# Reading an antibody interface with a Nocardia DUF222 protein

The starting design is an antibody Fv set against a DUF222 domain-containing protein from Nocardia.

Target: MALDITAELITSDITPEYARYFPTNQGGHWLLSWLPEIPLTREQAINGMVLDETLSDPHLTDTATAMELAAHRARTLGTTLAAVVIRLSIRILEREAPEPPTPIPPPMTPSQPPEPIPTP

Starting design: VH: QVQLQESGPGLVKPSETLSLTCTVSGFSVSRANLSWIRQPPGKGLEWIGYINYIGRTYFHSPLKSRVTISVDTSKNQFSLKLSSVTAADTAVYYCAKRGGFTPNKPGPRNSFAYWGQGTLVTVSS VL: DIQMTQSPSSLSASVGDRVTITCRASENVGFDFAWYQQKQGKAPKLLLYAIDFSVDGVPSRFSGSGSGTDYTLTISSLQPEDFATYFCQHSRNPPWTFGQGTKLEIK

Folding the sequences together gives this model.
Amino acid sequence: MALDITAELITSDITPEYARYFPTNQGGHWLLSWLPEIPLTREQAINGMVLDETLSDPHLTDTATAMELAAHRARTLGTTLAAVVIRLSIRILEREAPEPPTPIPPPMTPSQPPEPIPTP
Amino acid sequence: QVQLQESGPGLVKPSETLSLTCTVSGFSVSRANLSWIRQPPGKGLEWIGYINYIGRTYFHSPLKSRVTISVDTSKNQFSLKLSSVTAADTAVYYCAKRGGFTPNKPGPRNSFAYWGQGTLVTVSS
Amino acid sequence: DIQMTQSPSSLSASVGDRVTITCRASENVGFDFAWYQQKQGKAPKLLLYAIDFSVDGVPSRFSGSGSGTDYTLTISSLQPEDFATYFCQHSRNPPWTFGQGTKLEIK
Repeated sequence: MALDITAELITSDITPEYARYFPTNQGGHWLLSWLPEIPLTREQAINGMVLDETLSDPHLTDTATAMELAAHRARTLGTTLAAVVIRLSIRILEREAPEPPTPIPPPMTPSQPPEPIPTP
Repeated sequence: QVQLQESGPGLVKPSETLSLTCTVSGFSVSRANLSWIRQPPGKGLEWIGYINYIGRTYFHSPLKSRVTISVDTSKNQFSLKLSSVTAADTAVYYCAKRGGFTPNKPGPRNSFAYWGQGTLVTVSS
Repeated sequence: DIQMTQSPSSLSASVGDRVTITCRASENVGFDFAWYQQKQGKAPKLLLYAIDFSVDGVPSRFSGSGSGTDYTLTISSLQPEDFATYFCQHSRNPPWTFGQGTKLEIK
């Protein structure tokens, strides 16, 4: 999972949430698609996007370390992890089901190279 | 390619149950958030409700007590039942799906990219 | 429930005109906002989502703008195929409501 960060848009390769830049006479601000009410700095918008990716990945949400970092990122946005979880879980449940994992190739013998796995 | 098509009776008697089926292709009903939307003749669009990929439903409040949405995964179909119908339920009924996720592109959160052709259901004695 | 109010309800215009349709939400809907086109006897067709992102195949003369509660669809140079009814829609929280529609007619 990774963010694509440009001057005007931050997007994700795993979730449909994004952040957009809005210029103003005083230099502008960022807004998150899931938290559009709060004007943010670029760093705060990045933190909000990382929060969404973290909470969208069930493997990460099982670790105490990931959840402690998520709580810290929520505080940088001026909110709590509990409030973020409530807001994002509704949005996550309205997404399509996650892509099933690519099948693992069978174990190889030492003398045979693996075959390429077709991409979907 | 994603396709949706509504089917069901075009005429329903008052007080009976309106029952429609949406047959889909190009995706599995078990993986998507799927909606029913209706439009009375000459009027606007009314979202009826959805079923999401884990089977949770949400319905527009005035209709909630009369609406059931369900899925048949083996036929790749989802269905609408609306009980106790009156003339006010006469409408074109659509099934609809939002656009899929594209990596590194803003998502169309519950914006309906795919619609069936619609089926008119008339409630009349 | 969030109400969506479109203005005007109907509009007469000529080919080549610049047309503006507005939509007001009763609450902040942020980027959870879309525009649809519906021609007589057809299903609605999604034009723009997330305020101003175009569906593939939508002509560049269609543009969206707005934020919070006030949103605008603009057609920069009206073509004969653009005569239709236009709907706004929010997707902030269920129920996902539509505006009442704006019928765009040839003058």

All structures here are predicted, and the binding outcomes are computed from them, not measured. Numbering runs sequentially along each chain.

Heavy-chain CDR-H3 lies along target Leu9 to Tyr18, while CDR-H1 and CDR-H2 meet target Glu94 to Glu99. The light chain covers a patch around target Tyr18 and Phe22 and forms salt bridges with target Arg20, Glu37 and Arg91. Each round mutates the template, meaning the best design so far.

## The heavy-chain and light-chain CDR1 and CDR2 loops

Round 1. Judge heavy-chain R31Y + light-chain F53Y: does binding drop?

Prediction: Yes, it drops sharply. Heavy-chain Arg31 hydrogen-bonds to the backbone of target Ala97 and Pro98, whereas light-chain Phe53 only grazes target Arg20. The variant has no reliable pose, so blaming the lost arginine is only an inference.

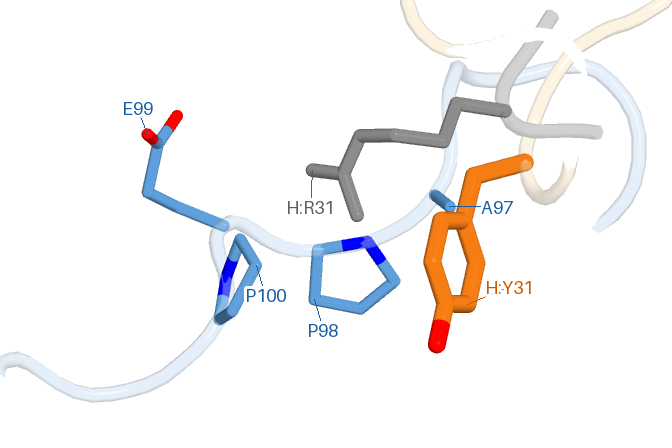
Heavy-chain R31Y overlaid on the template's pose by target Ala97 to Pro100, with the old side chain gray, the new orange and the target blue. The close-ups each come from a single predicted structure, whose polar contacts are dashed; a bond that most other predictions lack is treated as absent in the text.

Round 2. Would light-chain F31I + D32Y strengthen the grip?

Prediction: No, it weakens it greatly. Light-chain Phe31 nestles among target Tyr18, Arg20, Phe22, Leu31 to Ser33 and Pro36, and light-chain Asp32 pairs with target Arg91. Branched isoleucine may fit poorly, and tyrosine lacks the charge, but the variant cannot be placed confidently enough to tell.

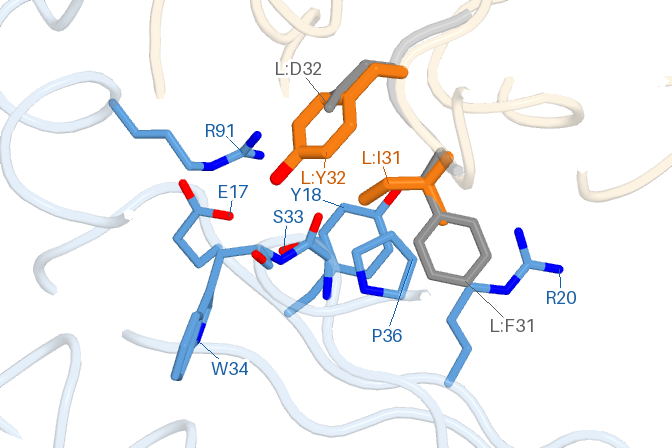
Light-chain F31I + D32Y overlaid on the template's pose near target Tyr18, Arg20, Ser33 and Arg91.

Round 3. With heavy-chain I54L + light-chain F31M, is the complex more or less stable?

Prediction: More stable, and this becomes the template. Light-chain Met31 keeps phenylalanine's packing partners except target Pro36, and its backbone gains a hydrogen bond to target Tyr18. Heavy-chain residue 54 just brushes target Leu93 either way. Flexible methionine may settle better into its patch, though neither mutation is tested alone. Elsewhere, heavy-chain Asn104 gains hydrogen bonds to target Thr11 and Asp13, while heavy-chain Tyr50 loses one to target Glu94.

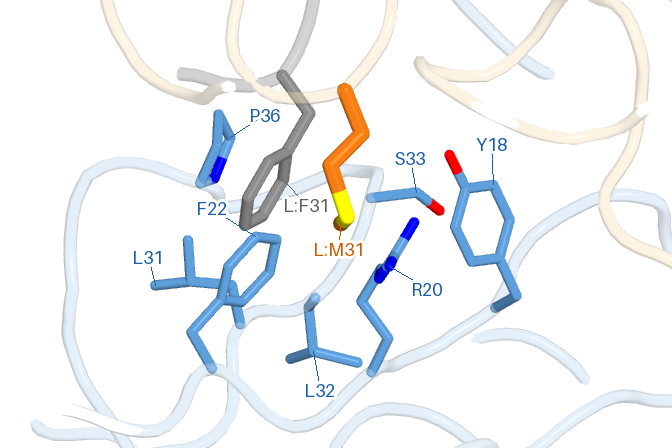
Light-chain F31M among target Tyr18, Arg20, Phe22, Leu31 to Ser33 and Pro36.

Round 4. Does light-chain N28T + D52N strengthen binding?

Prediction: No, binding gets much weaker. The salt bridge from light-chain Asp52 to target Arg20 becomes a hydrogen bond, and light-chain residue 28 loses its faint contact with target Pro36 and Glu37. The missing charge seems the likelier cause.

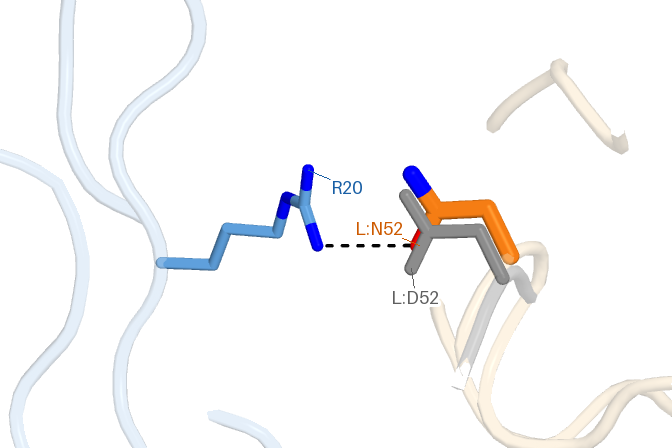
Light-chain D52N beside target Arg20.

## Around target Glu96

Round 5. In your view, is heavy-chain R98E + T102V a gain or a loss?

Prediction: Seemingly a gain, and both mutations join the template. Heavy-chain Arg98 hydrogen-bonds to the backbone of target Glu94 and Arg95; its replacement rests against target Glu96 despite their like charges. Heavy-chain residue 102 has no lasting contact before or after. Heavy-chain Asn33 gains packing and a hydrogen bond with target Glu96, so a local adjustment may outweigh the repulsion.

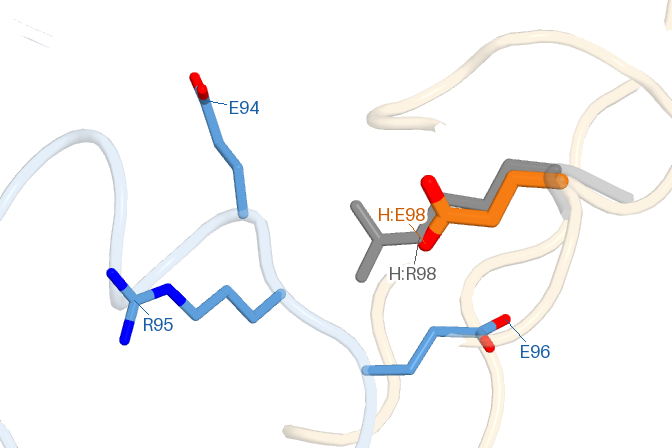
Heavy-chain R98E beside target Glu94, Arg95 and Glu96.

Round 6. True or false: heavy-chain Y53T + G99K makes a weaker binder?

Prediction: False; binding barely shifts, and the template stays. Heavy-chain Tyr53 lies against target Arg95 to Ala97, where threonine only skims the surface. Heavy-chain Lys99 lacks glycine's slight contact with target Glu96, and heavy-chain Asn33 stops packing there. Some of this packing appears dispensable.

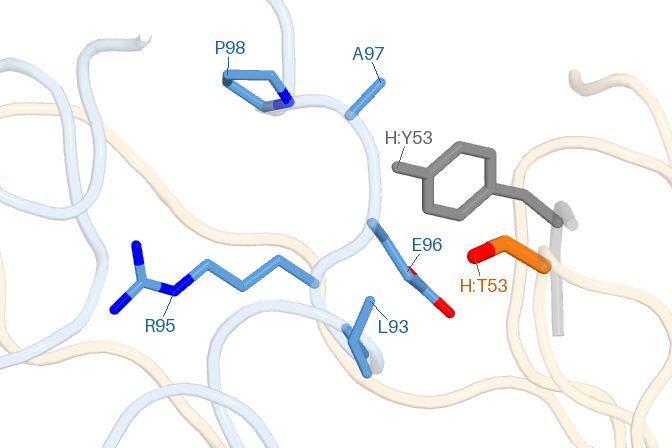
Heavy-chain Y53T near target Leu93 and Arg95 to Pro98.

## CDR-H3 and its neighbouring loops

Round 7. Judge heavy-chain N104Q + R109Y: does binding drop?

Prediction: Yes, steeply. Heavy-chain Asn104 makes backbone hydrogen bonds with target Thr11 and Ser12, and heavy-chain Arg109 forms a salt bridge with target Glu94. Neither replacement holds a contact. The pose moves and other bonds break, including the bridge from light-chain Arg92 to target Glu37.

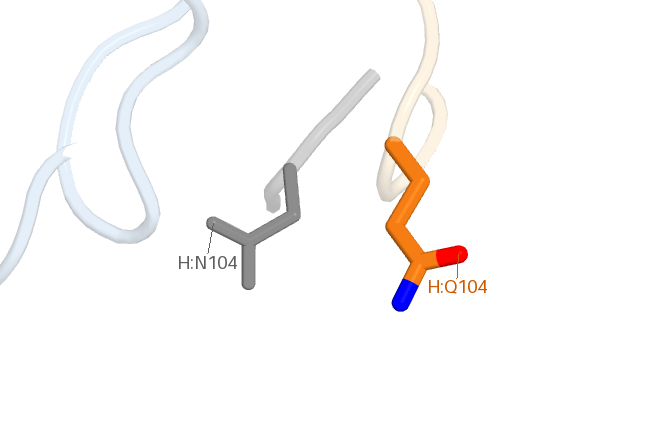
Heavy-chain N104Q, with the template overlaid on the new pose and no target residue near enough to draw.

Round 8. Would heavy-chain N104R + light-chain M31F tighten the grip?

Prediction: No, it loosens it. Heavy-chain Arg104 keeps the backbone bonds and adds salt bridges to target Asp4 and Asp13. However, light-chain Phe31 lacks the hydrogen bond to target Tyr18, and packing is lost between heavy-chain Pro106 and target Thr11, and between light-chain Phe53 and target Leu9. Extra salt bridges do not guarantee a gain.

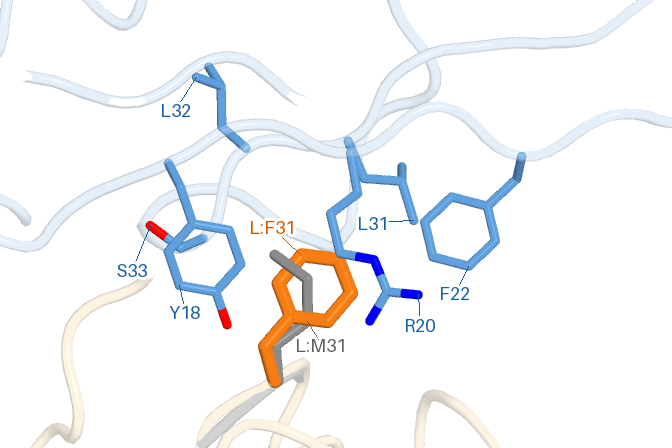
Light-chain M31F near target Tyr18, Arg20 and Phe22, with the template overlaid on the new pose.

Round 9. If heavy-chain R109P + light-chain D32Y goes in, is the complex more or less stable?

Prediction: Far less stable. The salt bridges to target Glu94 and Arg91 both vanish. Heavy-chain Pro109 merely grazes target Pro16, although light-chain Tyr32 hydrogen-bonds to target Glu17, Ser33 and Arg91. The pose shifts, and these new bonds apparently cannot replace the charge pairs.

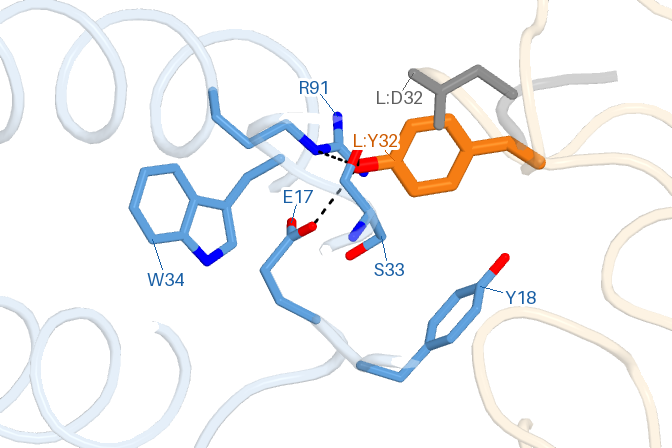
Light-chain D32Y among target Glu17, Tyr18, Ser33, Trp34 and Arg91.

Round 10. Does heavy-chain N52W + P106W strengthen binding?

Prediction: No, it becomes far weaker. Heavy-chain Pro106 sits against target Leu9, Thr11 and Tyr18, while heavy-chain Asn52 hardly reaches target Leu93. Tryptophan could crowd either site, or losing proline could slacken the loop; without a dependable pose, these remain guesses.

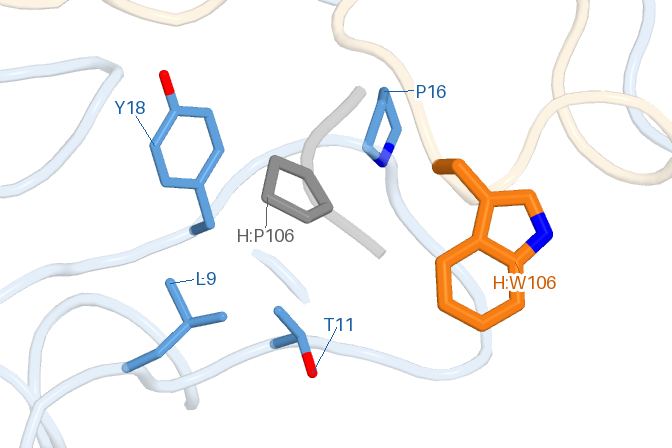
Heavy-chain P106W overlaid on the template's pose near target Leu9, Thr11, Pro16 and Tyr18.

Round 11. Would you call heavy-chain P103Y + light-chain D32N a gain or a loss?

Prediction: Seemingly a large loss. Heavy-chain Tyr103 packs against target Asp13 as proline does, but light-chain Asn32 gives up the salt bridge to target Arg91. The binder shifts, and heavy-chain Arg31 loses its backbone pairing with target Ala97. Since asparagine nearly matches aspartate in size, charge is a plausible explanation.

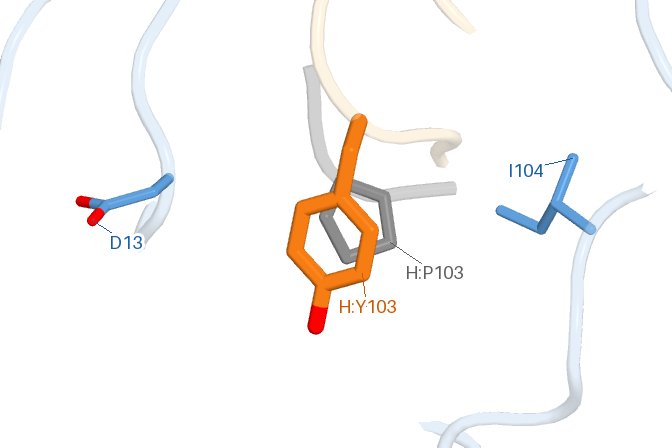
Heavy-chain P103Y near target Asp13 and Ile104, with the template overlaid on the new pose.

Round 12. True or false: light-chain G30I + F53L weakens binding?

Prediction: True, by a wide margin. Light-chain Ile30 presses against target Pro36 and Glu37, where glycine makes little contact, while light-chain Leu53 loses phenylalanine's packing with target Leu9. Light-chain Met31 and Asp32 lose their bonds to target Tyr18 and Arg91 respectively, perhaps because the bulk next door distorts their loop.

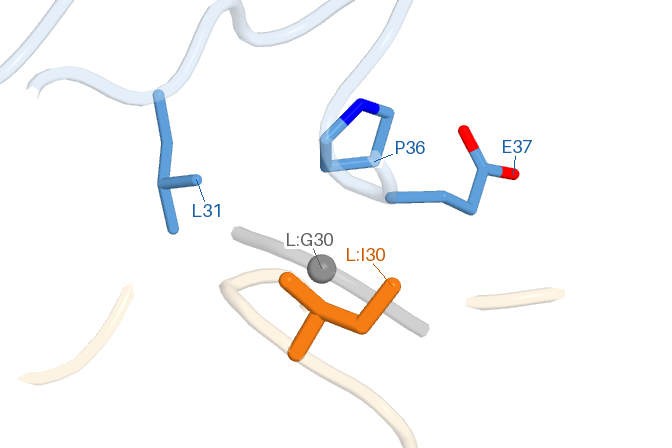
Light-chain G30I near target Leu31, Pro36 and Glu37.

## Across the heavy-chain loops

Round 13. Judge heavy-chain Y53T + N104Q: does binding drop?

Prediction: Yes, it drops. Heavy-chain Thr53 trades tyrosine's packing for a hydrogen bond to target Leu93. Heavy-chain Gln104 keeps the backbone bonds and adds hydrogen bonds to target Ala2, Thr11 and Ser12. The cost may lie at target Glu96, which loses contacts with heavy-chain Asn33 and Glu98. Glutamine's fit here hints that R109Y drives the larger loss in round 7.

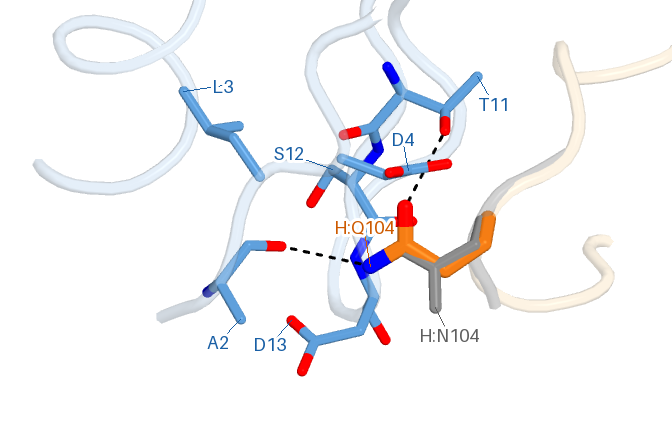
Heavy-chain N104Q near target Ala2 to Asp4 and Thr11 to Asp13.

Round 14. Would heavy-chain R31L + N110R strengthen the grip?

Prediction: No, it weakens it severely. Heavy-chain Arg31 holds target Ala97, Pro98 and Pro100, whereas heavy-chain Asn110 scarcely meets target Glu94. As in round 1, a variant lacking that arginine has no trustworthy pose, though its partner mutation may contribute.

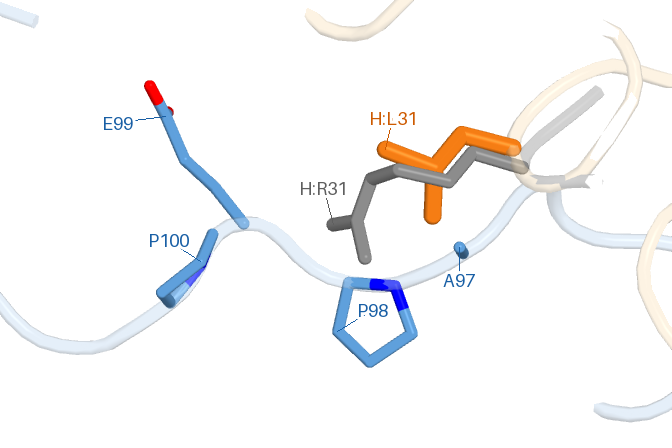
Heavy-chain R31L overlaid on the template's pose by target Ala97 to Pro100.

Round 15. With heavy-chain N33K + F101W, is the complex more or less stable?

Prediction: Less stable. Heavy-chain Trp101 covers target Asp13 to Pro16 just as phenylalanine does. Heavy-chain Lys33 keeps the hydrogen bond to target Glu94 but lets go of target Glu96, and light-chain Met31 loses its bond to target Tyr18. Compact asparagine may suit this site better, despite lysine's complementary charge.

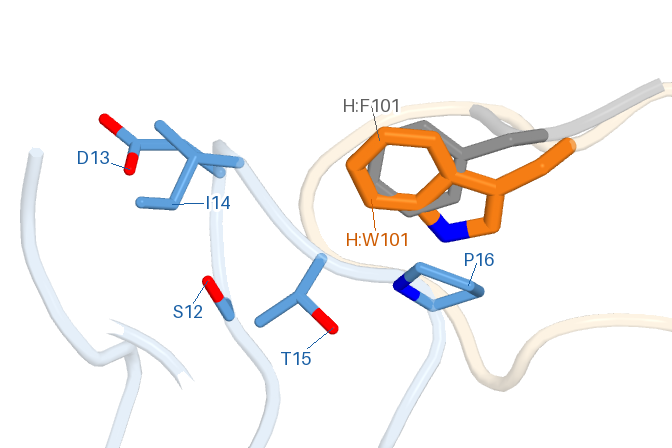
Heavy-chain F101W along target Ser12 to Pro16.

## The whole interface

The best design is the round 5 template, carrying heavy-chain I54L + R98E + T102V and light-chain F31M. Its predicted binding is far better than the starting design's.

Final design: VH: QVQLQESGPGLVKPSETLSLTCTVSGFSVSRANLSWIRQPPGKGLEWIGYINYLGRTYFHSPLKSRVTISVDTSKNQFSLKLSSVTAADTAVYYCAKEGGFVPNKPGPRNSFAYWGQGTLVTVSS VL: DIQMTQSPSSLSASVGDRVTITCRASENVGMDFAWYQQKQGKAPKLLLYAIDFSVDGVPSRFSGSGSGTDYTLTISSLQPEDFATYFCQHSRNPPWTFGQGTKLEIK

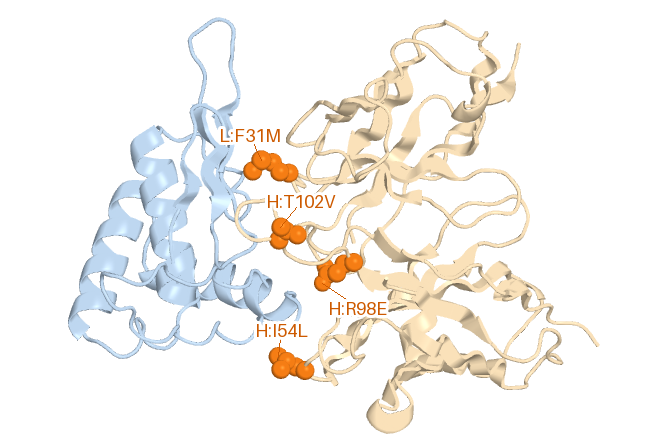
The final complex, with the target pale blue, the binder pale orange and the side chains changed from the start as orange spheres.

What does this target want? Mutations always come in pairs here, so each positional preference is an inference.

On the light chain, the predictions favor flexible, hydrophobic Met31 against the target's Tyr18 patch, small Gly30 beside it, and acidic Asp32 and Asp52 facing target Arg91 and Arg20.

On the heavy chain, they favor Arg31 along the target's Ala97 loop, Arg109 opposite target Glu94, and compact, polar Asn33 with Glu98 at target Glu96. Heavy-chain Phe101, Asn104 and Pro106 supply aromatic packing, backbone bonds and a compact ring along target Leu9 to Tyr18. Heavy-chain positions 54 and 102 make little contact and tolerate the aliphatic residues tried.

The predictions argue against neutralizing those salt bridges, adding bulk to closely fitted loops, and accepting new contacts at the expense of the hydrogen bonds to target Tyr18 and Glu96.